Q: What surface does this nanobody cover on its target, a MoaD/ThiS family protein from a Candidatus Bathyarchaeota archaeon?

The target is: MVKKLERQSKVTVRVKLTGILKGISKKESVTLNFEKPVALKEVIFRLAEMFSSEFKSALIDSELKSPRPNALILLNGKEVGVLPRRLESEVRDGDEIVIIPVTHGG

The starting nanobody is: QVQLVESGGGLVQAGGSLRLSCAASGSSFIFGAMGWYRQAPGKQRDFLAVILINGAPYYADSVKGRFTISRDNAKNTAYLQMNSLKVEDTAVYYCAARTGRGAGRPYWGQGTQVTVSS

A model of the two together, with the target as the first chain:
């Protein structure tokens, strides 16, 4: 068997930041790279570690360990709540994620 | 019980306009986010627009420039003004609203039919 380095497929994902997340990070979008397809939740948690603790707290509810209380998340224009696998949805190369922080109602 | 009631749907000719309303009943609290979705026969439910409690909106690219979302917090009501309607906009339109934190799903309305004829 010939031994050689195979070019690993990479997943490149663009994440658009809006509202308070855009303000805290001072970025409108970020690009994330993975060595293989990953769940949407993994992308979000990776993103949560890229900036300040303020960013992480705005994105992730610490008690529930989830972005769902704090943000609407769109994967290629579809909101996570209407996806069959929700946060477990597979993210593929070229996907776009939009994160819209929400405020709590009463 | 909290219920979302959509209204304003109906039959309209292409190029026309409709205004949808989504009113909460059985609730005195203000939703953190209210949004509109639609589902055409045989298709998945698509996101259209969301409006946050502070009035900030976000739109899907497919409707940006033609649709306008707004809300009246005193009435706990969201609106979707739909202009320049196309036959492809024919669908059942659903309102969704999120109250706040938790793993619970958003509240959904039962839908209102919009039919755009040529």
């Amino acid at each position: 068997m010939v031994k050689k380095l195979e070019r690993q497929s990479k997943v490149t994902v663009r994440v658009k930041l809006t509202g308070i997340l855009k303000g805290i990070s001072k970025k409108e979008s970020v690009t994330l790279n993975f060595e293989k397809p990953v769940a949407l939740k993994e992308v979000i948690f990776r993103l949560a570690e890229m900036f300040s603790s303020e960013f992480k707290s705005a994105l992730i509810d610490s008690e529930l360990k989830s972005p769902r209380p704090n943000a609407l998340i769109l994967l290629n224009g579809k909101e996570v709540g209407v996806l069959p696998r929700r946060l477990e949805s597979e993210v593929r190369d070229g996907d776009e994620i939009v994160i819209i922080p929400v405020t709590h109602g009463g | 019980q909290v219920q979302l009631v959509e209204s304003g749907g109906g039959l309209v000719q292409a190029g026309g306009s409709l205004r949808l309303s989504c009113a909460a009943s059985g609730s005195s609290f203000i939703f953190g986010a209210m949004g509109w979705y639609r589902q055409a026969p045989g298709k998945q439910r698509d996101f259209l627009a969301v409006i946050l409690i502070n009035g900030a909106p976000y739109y899907a690219d497919s409707v940006k420039g033609r649709f306008t979302i707004s809300r009246d917090n005193a009435k706990n009501t969201a609106y979707l003004q739909m202009n320049s309607l196309k036959v492809e906009d024919t669908a059942v339109y659903y309102c969704a609203a999120r109250t706040g934190r938790g793993a619970g799903r958003p509240y959904w309305g039962q839908g209102t039919q919009v039919t755009v004829s040529s």

A: It covers hydrophobic strands carrying the target's Leu72, Leu74 and Ile100, along with nearby helix and loop residues such as Arg68, Pro69, Lys78, Glu79, Val82 and Val102. Numbering runs sequentially along each chain, with no antibody scheme. Every structure and outcome here is computed, with nothing measured in a lab. Each mutant is built on the best design so far, its parent.

Q: What is your best estimate of how Ser28→Thr in the binder's CDR1 affects binding?

A: It preserves binding, by this estimate. Neither serine nor threonine makes a lasting contact with the target, so the extra methyl group seems to have nothing to act on. The starting design remains the parent.

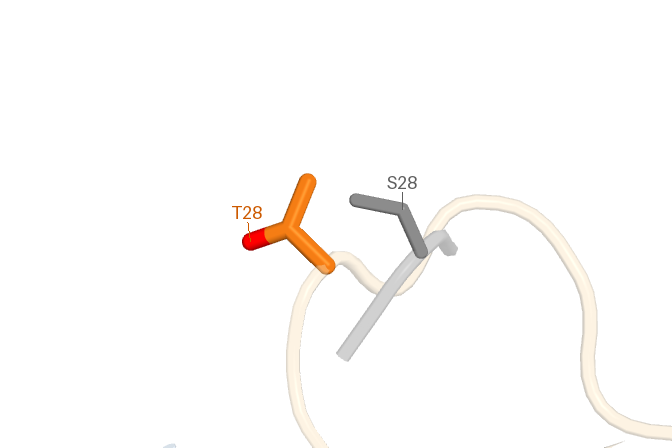
Ser28→Thr, with the old side chain gray and the new one orange; target residues, blue in the close-ups, are too distant to appear here. Only one of the repeated predictions is pictured each time, with dashes for its possible hydrogen bonds; the text follows the consensus of the predictions, so the two can differ.

Q: What is the expected outcome of Val50→Trp in CDR2 with Gly100→Asn in CDR3?

A: Probably diminished binding, so neither is kept. In the parent, Val50 rests against the target's Leu72, while Gly100 grazes its Pro69, His104 and Gly105. The mutant cannot be placed reliably on the target. Tryptophan may be too bulky, but either substitution could be responsible.

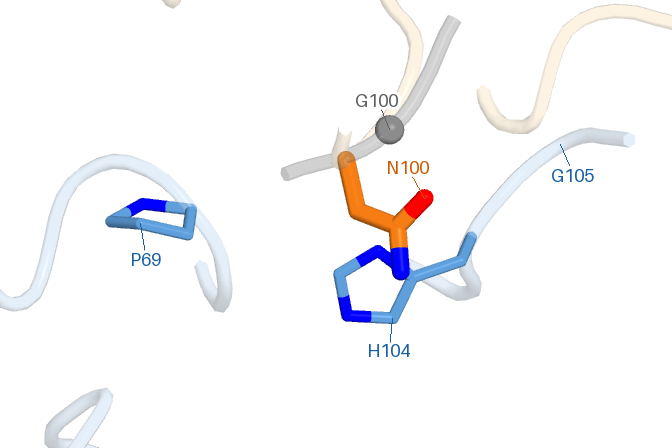
Gly100→Asn, with the mutant laid onto the parent's pose beside target Pro69, His104 and Gly105.

Q: Does Tyr58→Gly in CDR2 leave less affinity than the parent has?

A: Yes, far less is predicted. The binder's Tyr58 lies against the target's Val98 and Ile100, and with glycine no dependable pose emerges. Removing the ring probably uncovers an important hydrophobic patch. Tyrosine stays.

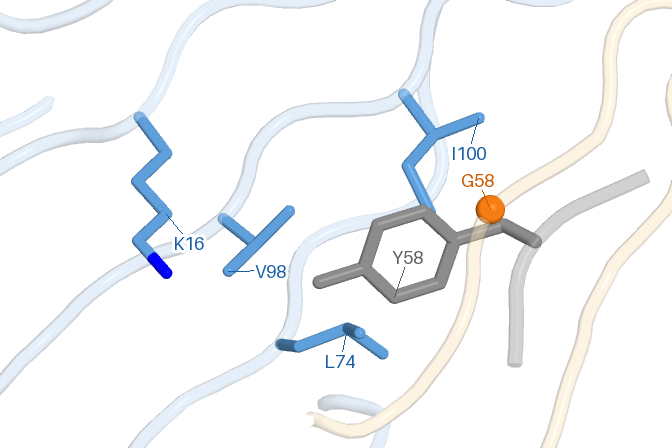
Tyr58→Gly, with target Lys16, Leu74, Val98 and Ile100.

Q: Would Arg98→Ile in CDR3 strengthen, weaken or preserve binding?

A: Preserve it, by this estimate. The binder's Arg98 hydrogen-bonds to the backbone of target Arg68, but also brings two positive charges together. Isoleucine removes both features, which may offset each other, and keeps the contact with target Leu72. The binder's Leu52 also leaves target Val102. The parent is unchanged.

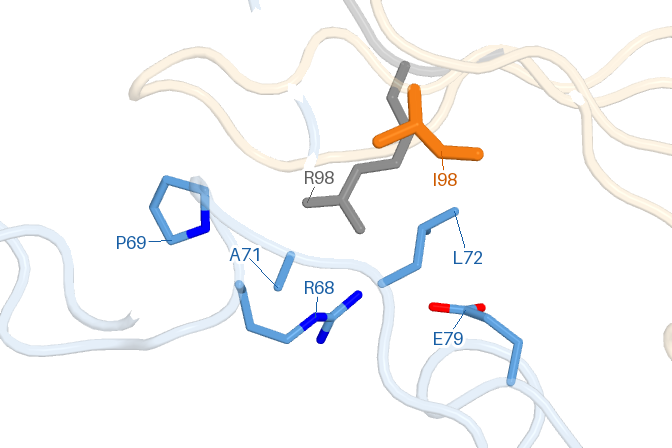
Arg98→Ile, with target Arg68, Pro69, Ala71, Leu72 and Glu79.

Q: What should I expect from Val50→Leu?

A: Probably unchanged binding. Leucine still meets target Leu72 and reaches target Ile100 too, but the binder's Arg98 loses its own contact with Leu72. That looks like an even trade, and valine stays.

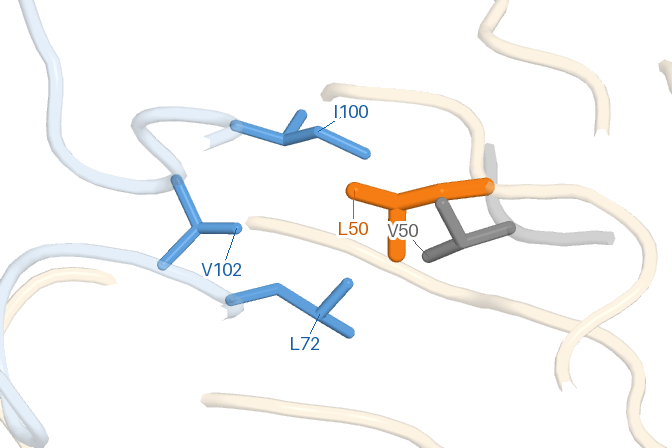
Val50→Leu, with target Leu72, Ile100 and Val102.

Q: Does the CDR3 mutant Gly102→Phe retain less affinity?

A: No, about the same is predicted. Glycine skims the target's Leu64 and Pro69, and the phenylalanine ring finds no stable partner. The binder's Trp108 comes away from target Val82 at no evident cost. The substitution is not carried forward.

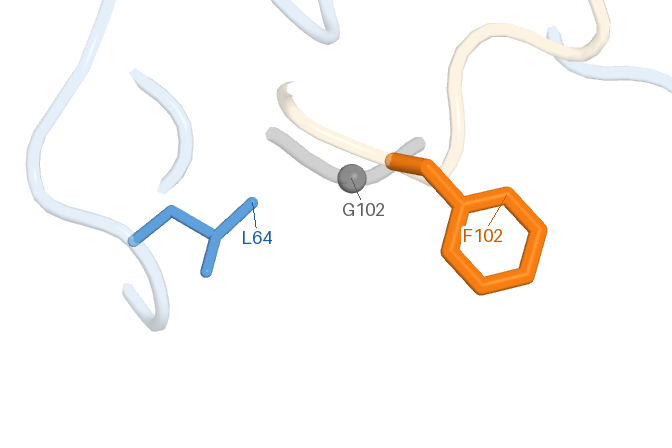
Gly102→Phe, with target Leu64.

Q: What is your estimate for Gly102→Asp at the same position?

A: It strengthens binding, by this estimate, and this mutant becomes the parent. Aspartate makes no persistent target contact, although the binder's framework Phe47 now leans on target Glu79. The contacts do not really explain the gain; an effect on loop shape is one possibility.

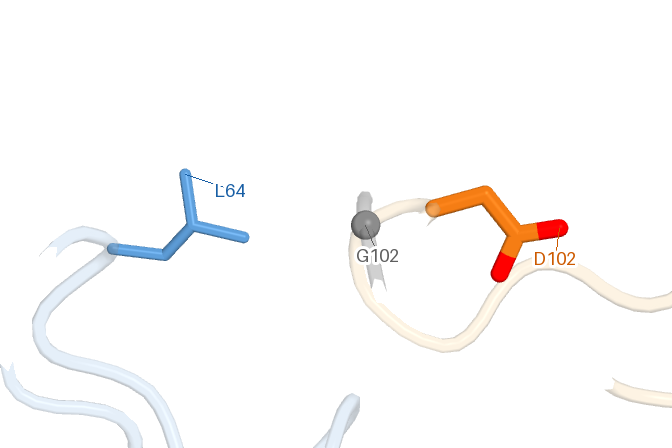
Gly102→Asp, with target Leu64.

Q: What is the expected outcome of Ile53→Leu with Tyr58→Arg, both in CDR2?

A: Probably much diminished binding, and both are dropped. Either residue at binder position 53 only brushes target Thr103, His104 and Gly105. In this parent Tyr58 sits against target Thr18 and Ile100, whereas arginine lies along Val98 and Ile100 with its charge near the target's Lys16. Repulsion and loss of the ring are plausible causes, though the pair is not separated.

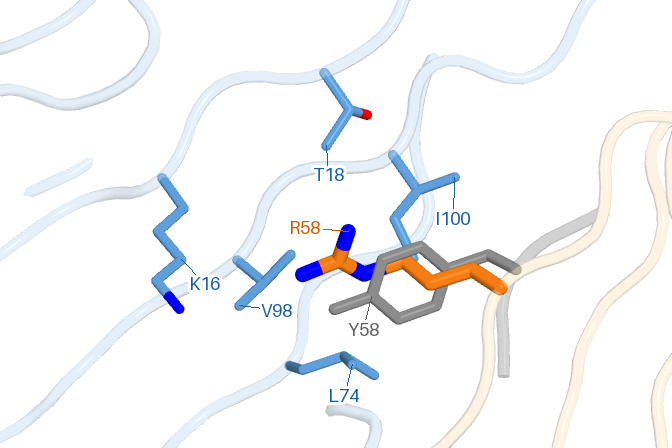
Tyr58→Arg, with target Lys16, Thr18, Leu74, Val98 and Ile100.

Q: Does combining Gly100→Ala and Gly104→Ala in CDR3 leave less affinity?

A: No, it is predicted to hold more, and becomes the parent, with Asp102 retained. The binder's Ala100 stays marginal, grazing target Val102 and Thr103 as well as Pro69. Its Gly104 already has a backbone hydrogen bond to target Arg68; Ala104 bonds backbone to backbone and also nestles against that residue.

The pose shifts, and the binder's Ala103 gains a backbone hydrogen bond with target Pro69 and a contact with target Val102. The binder's Arg98 trades its bond to Arg68 for a salt bridge with target Glu79. Alanine is less flexible than glycine, so it may settle the loop into a shape that pairs with the target's backbone.

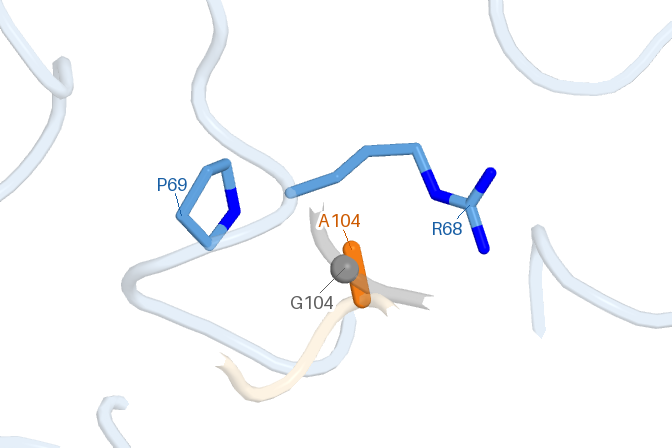
Gly104→Ala, with target Arg68 and Pro69.

Q: Would Tyr58→Leu strengthen, weaken or preserve binding?

A: Weaken it greatly, by this estimate. Leucine touches target Thr18 and Ile100 as tyrosine does, yet the binder's Tyr37, Phe47 and Leu52 lose their packing against target Val82, Glu79 and Ile100, respectively. Like charges also approach: binder Asp61 nears target Glu96, and binder Lys64 nears target Lys16. Tyrosine may help seat the whole nanobody, and it stays.

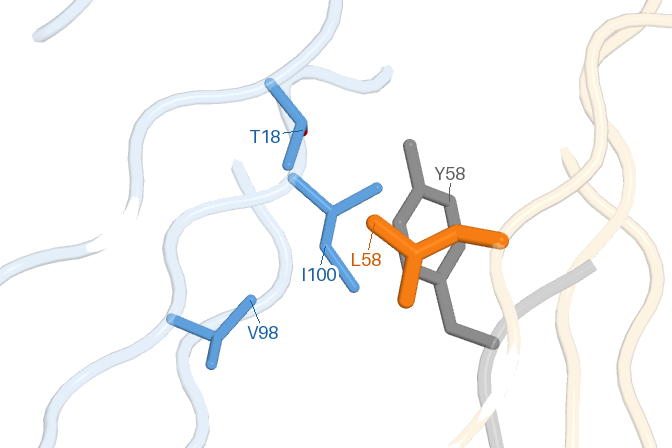
Tyr58→Leu, with target Thr18, Val98 and Ile100.

Q: What is expected from the reversal Ala104→Gly alone?

A: Probably much diminished binding, so alanine is kept. The backbone bond and packing with target Arg68 give way to faint contact with Arg68 and Pro69, and the binder's Tyr37 loses its hydrogen bond to target Glu79. Since the binder's Ala100 is still present, this isolates Ala104 as important to the parent.

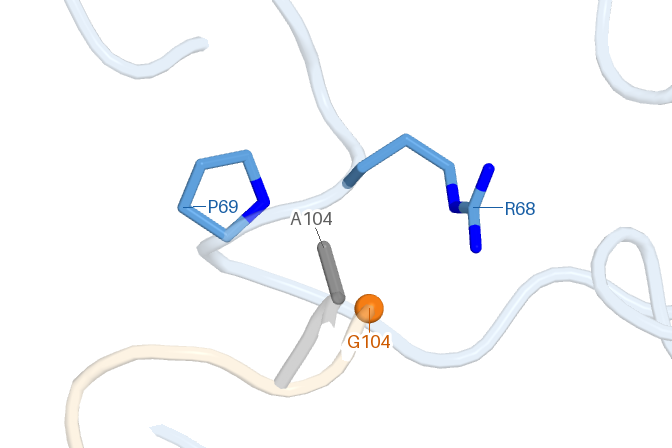
Ala104→Gly, with target Arg68 and Pro69.

Q: Does Asp102→Arg together with Ala104→Gly retain less affinity than the parent?

A: Yes, far less, as modelled. Where aspartate only skims target Pro69, arginine forms salt bridges with the target's Asp61 and Glu63. But the binder's backbone bonds from positions 103 and 104 to target Pro69 and Arg68 vanish. Ala104→Gly is very costly alone, so the lesson is only that these salt bridges do not rescue it. Neither is kept.

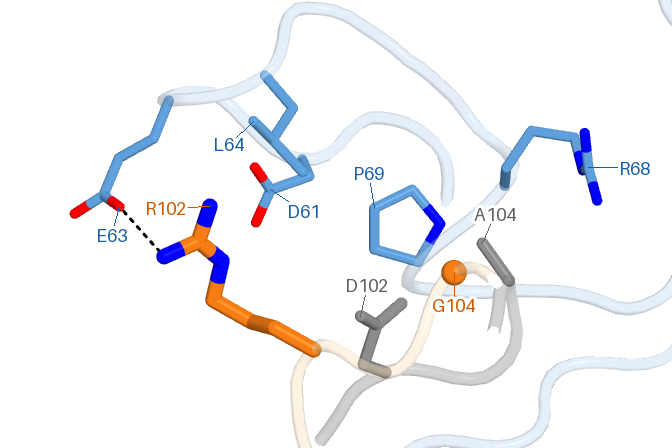
Asp102→Arg and Ala104→Gly, with target Asp61, Glu63, Leu64, Arg68 and Pro69.

Q: How do you estimate Gly32→Leu in CDR1 with Ala100→Leu in CDR3?

A: The pair weakens predicted binding, and the parent stands. The binder's Leu32 remains on the fringe of target Val102 and grazes Thr103, while Leu100 loses alanine's light contacts. Binder Tyr37, Phe47 and Leu52 lose packing against target Val82, Glu79 and Ile100. Added bulk may disturb the fit, though neither leucine can be singled out.

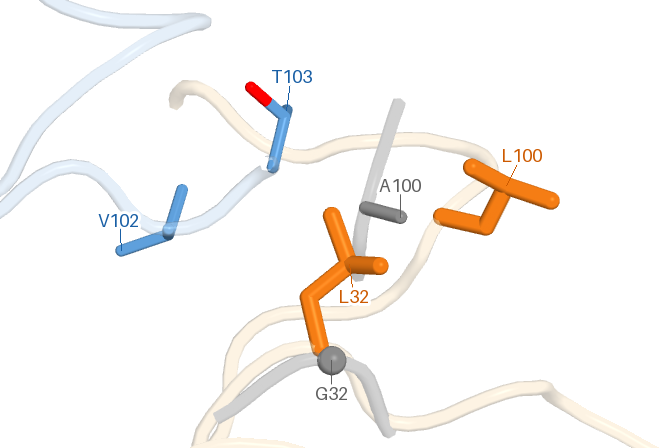
Ala100→Leu and Gly32→Leu, with the parent laid onto the mutant's pose beside target Val102 and Thr103.

Q: What is the expected outcome of Thr99→Val with Asp102→Thr, both in CDR3?

A: Probably much diminished binding, so both are set aside. Locally little changes: binder position 99 loses a slight touch on target Val102, and position 102 still grazes target Pro69. However, the binder's Arg98 swaps its Glu79 salt bridge for the old bond to target Arg68, and Ala103 loses its bond with Pro69. This suggests an indirect effect through loop shape.

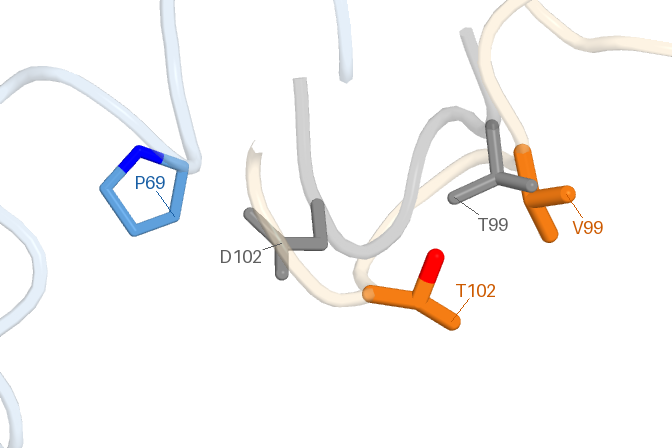
Asp102→Thr and Thr99→Val, with target Pro69.

Q: Does Thr99→Ile with Asp102→His leave less affinity?

A: No, it is expected to retain about the same. Isoleucine, like threonine, just reaches target Val102. The binder's His102 and Arg101 gain backbone hydrogen bonds with target Pro69, and its Ala100 settles against target Thr103. The existing contacts survive, but the extra ones bring no clear benefit, so the parent stays.

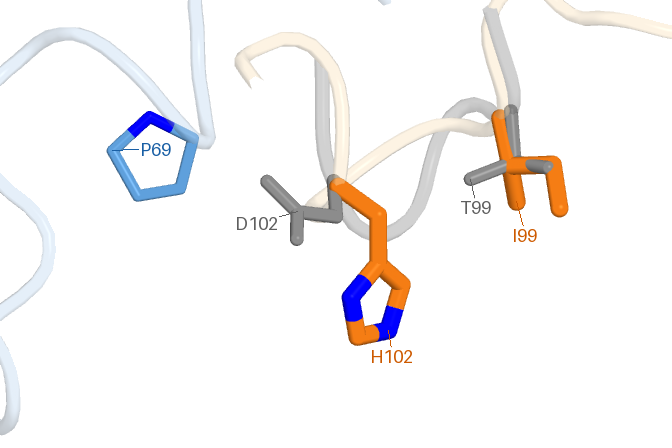
Asp102→His and Thr99→Ile, with target Pro69.

Q: Would Asp102→Ile alone strengthen, weaken or preserve binding?

A: Weaken it sharply, by this estimate. Isoleucine loses the light touch on target Pro69, and the pose moves. Despite new contacts elsewhere, the binder's Tyr37 loses its hold on target Glu79 and Val82, and Phe47 leaves Glu79. Isoleucine and threonine both branch next to the backbone, which may suit this loop poorly. Aspartate stays.

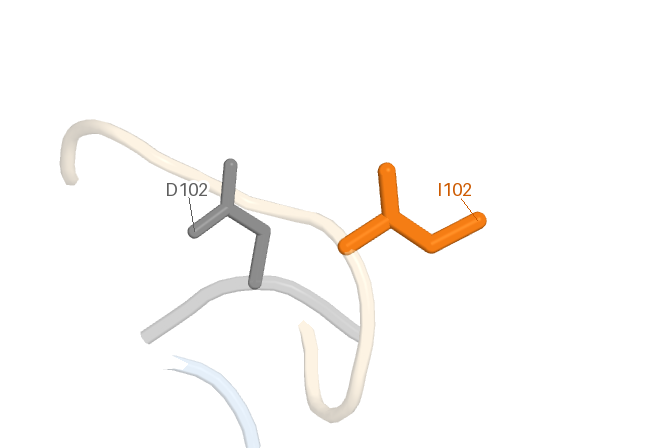
Asp102→Ile, with the parent laid onto the mutant's pose and no target residue near enough to draw.

Q: What should I expect from Arg101→Gln in CDR3?

A: Probably unchanged binding. Arginine brushes target Pro69, and glutamine adds only glancing contact with target His104 and Gly105. The positive charge seems dispensable here, but the parent is retained.

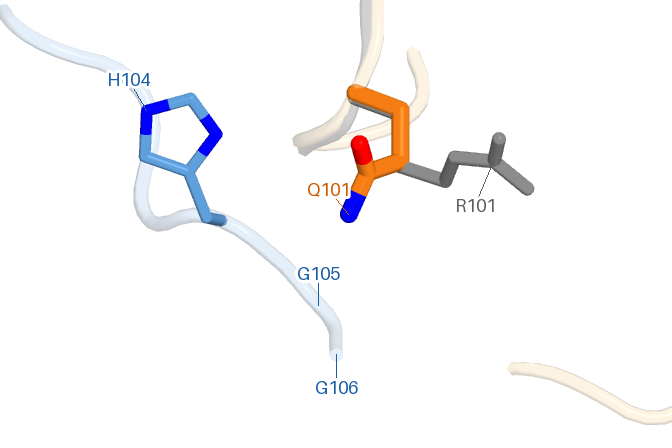
Arg101→Gln, with target His104, Gly105 and Gly106.

Q: Does the CDR3 mutant with Ala100→Pro and Ala103→Met retain less affinity?

A: Yes, far less is predicted, and it is dropped. The binder's Pro100 remains peripheral. Met103 presses against target Pro69 and Val102 but lacks alanine's backbone bond to Pro69. The binder's Ala104 still hydrogen-bonds to target Arg68, though no longer backbone to backbone. Proline's rigidity, methionine's bulk or both may distort the pairing.

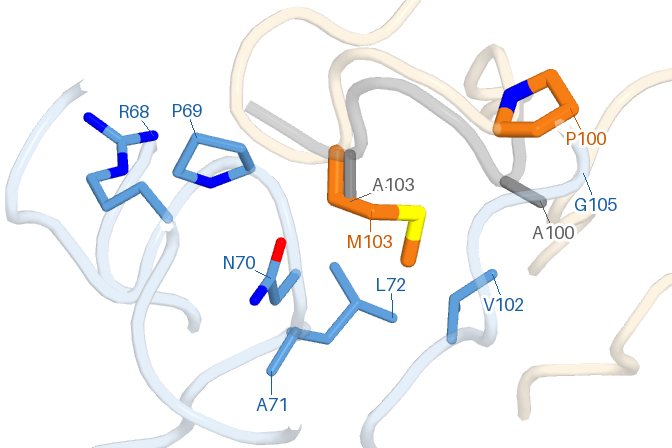
Ala103→Met and Ala100→Pro, with target residues including Arg68, Pro69, Leu72 and Val102.

Q: Which design comes out best overall?

A: The one carrying Gly100→Ala, Gly102→Asp and Gly104→Ala. It is predicted to bind far better than the start, with a confidently modelled interface.

Its sequence is: QVQLVESGGGLVQAGGSLRLSCAASGSSFIFGAMGWYRQAPGKQRDFLAVILINGAPYYADSVKGRFTISRDNAKNTAYLQMNSLKVEDTAVYYCAARTARDAARPYWGQGTQVTVSS

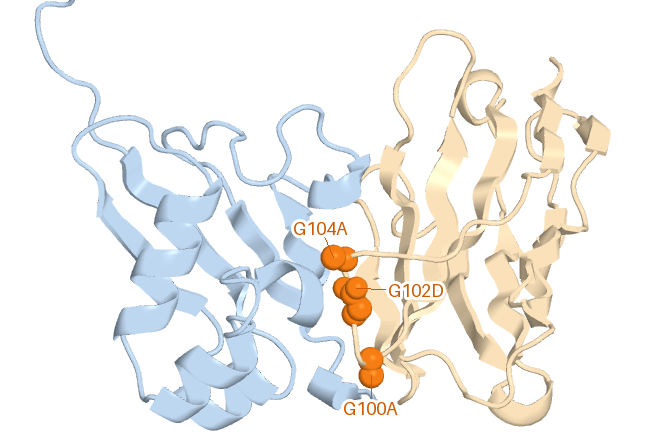
The whole final complex, with the target pale blue, the binder pale orange and side chains that differ from the start as orange spheres.

Q: What does this target want from a binder?

A: The predictions favor hydrophobic cover for its strands and their neighbors: binder Ala33 on target Val102, Phe47 on Leu74, Val50 on Leu72, Leu52 on Ile100, and Tyr58 on Thr18 and Ile100. Position 50 tolerates leucine, whereas position 58 prefers tyrosine to every alternative tried. Polar partners complete that face, with binder Asp46 pairing with target Lys78, and binder Tyr37 and Arg98 with target Glu79.

In the binder's CDR3, they favor small residues that pair with the backbone of target Arg68 and Pro69: alanine at 104 and, less certainly, at 103. Aspartate is favored at 102 despite making little contact. They argue against glycine at 104, isoleucine at 102 and replacing Tyr58. More tentatively, since the evidence comes from paired substitutions, they discourage threonine at 102 and anything larger than alanine at 100 or 103.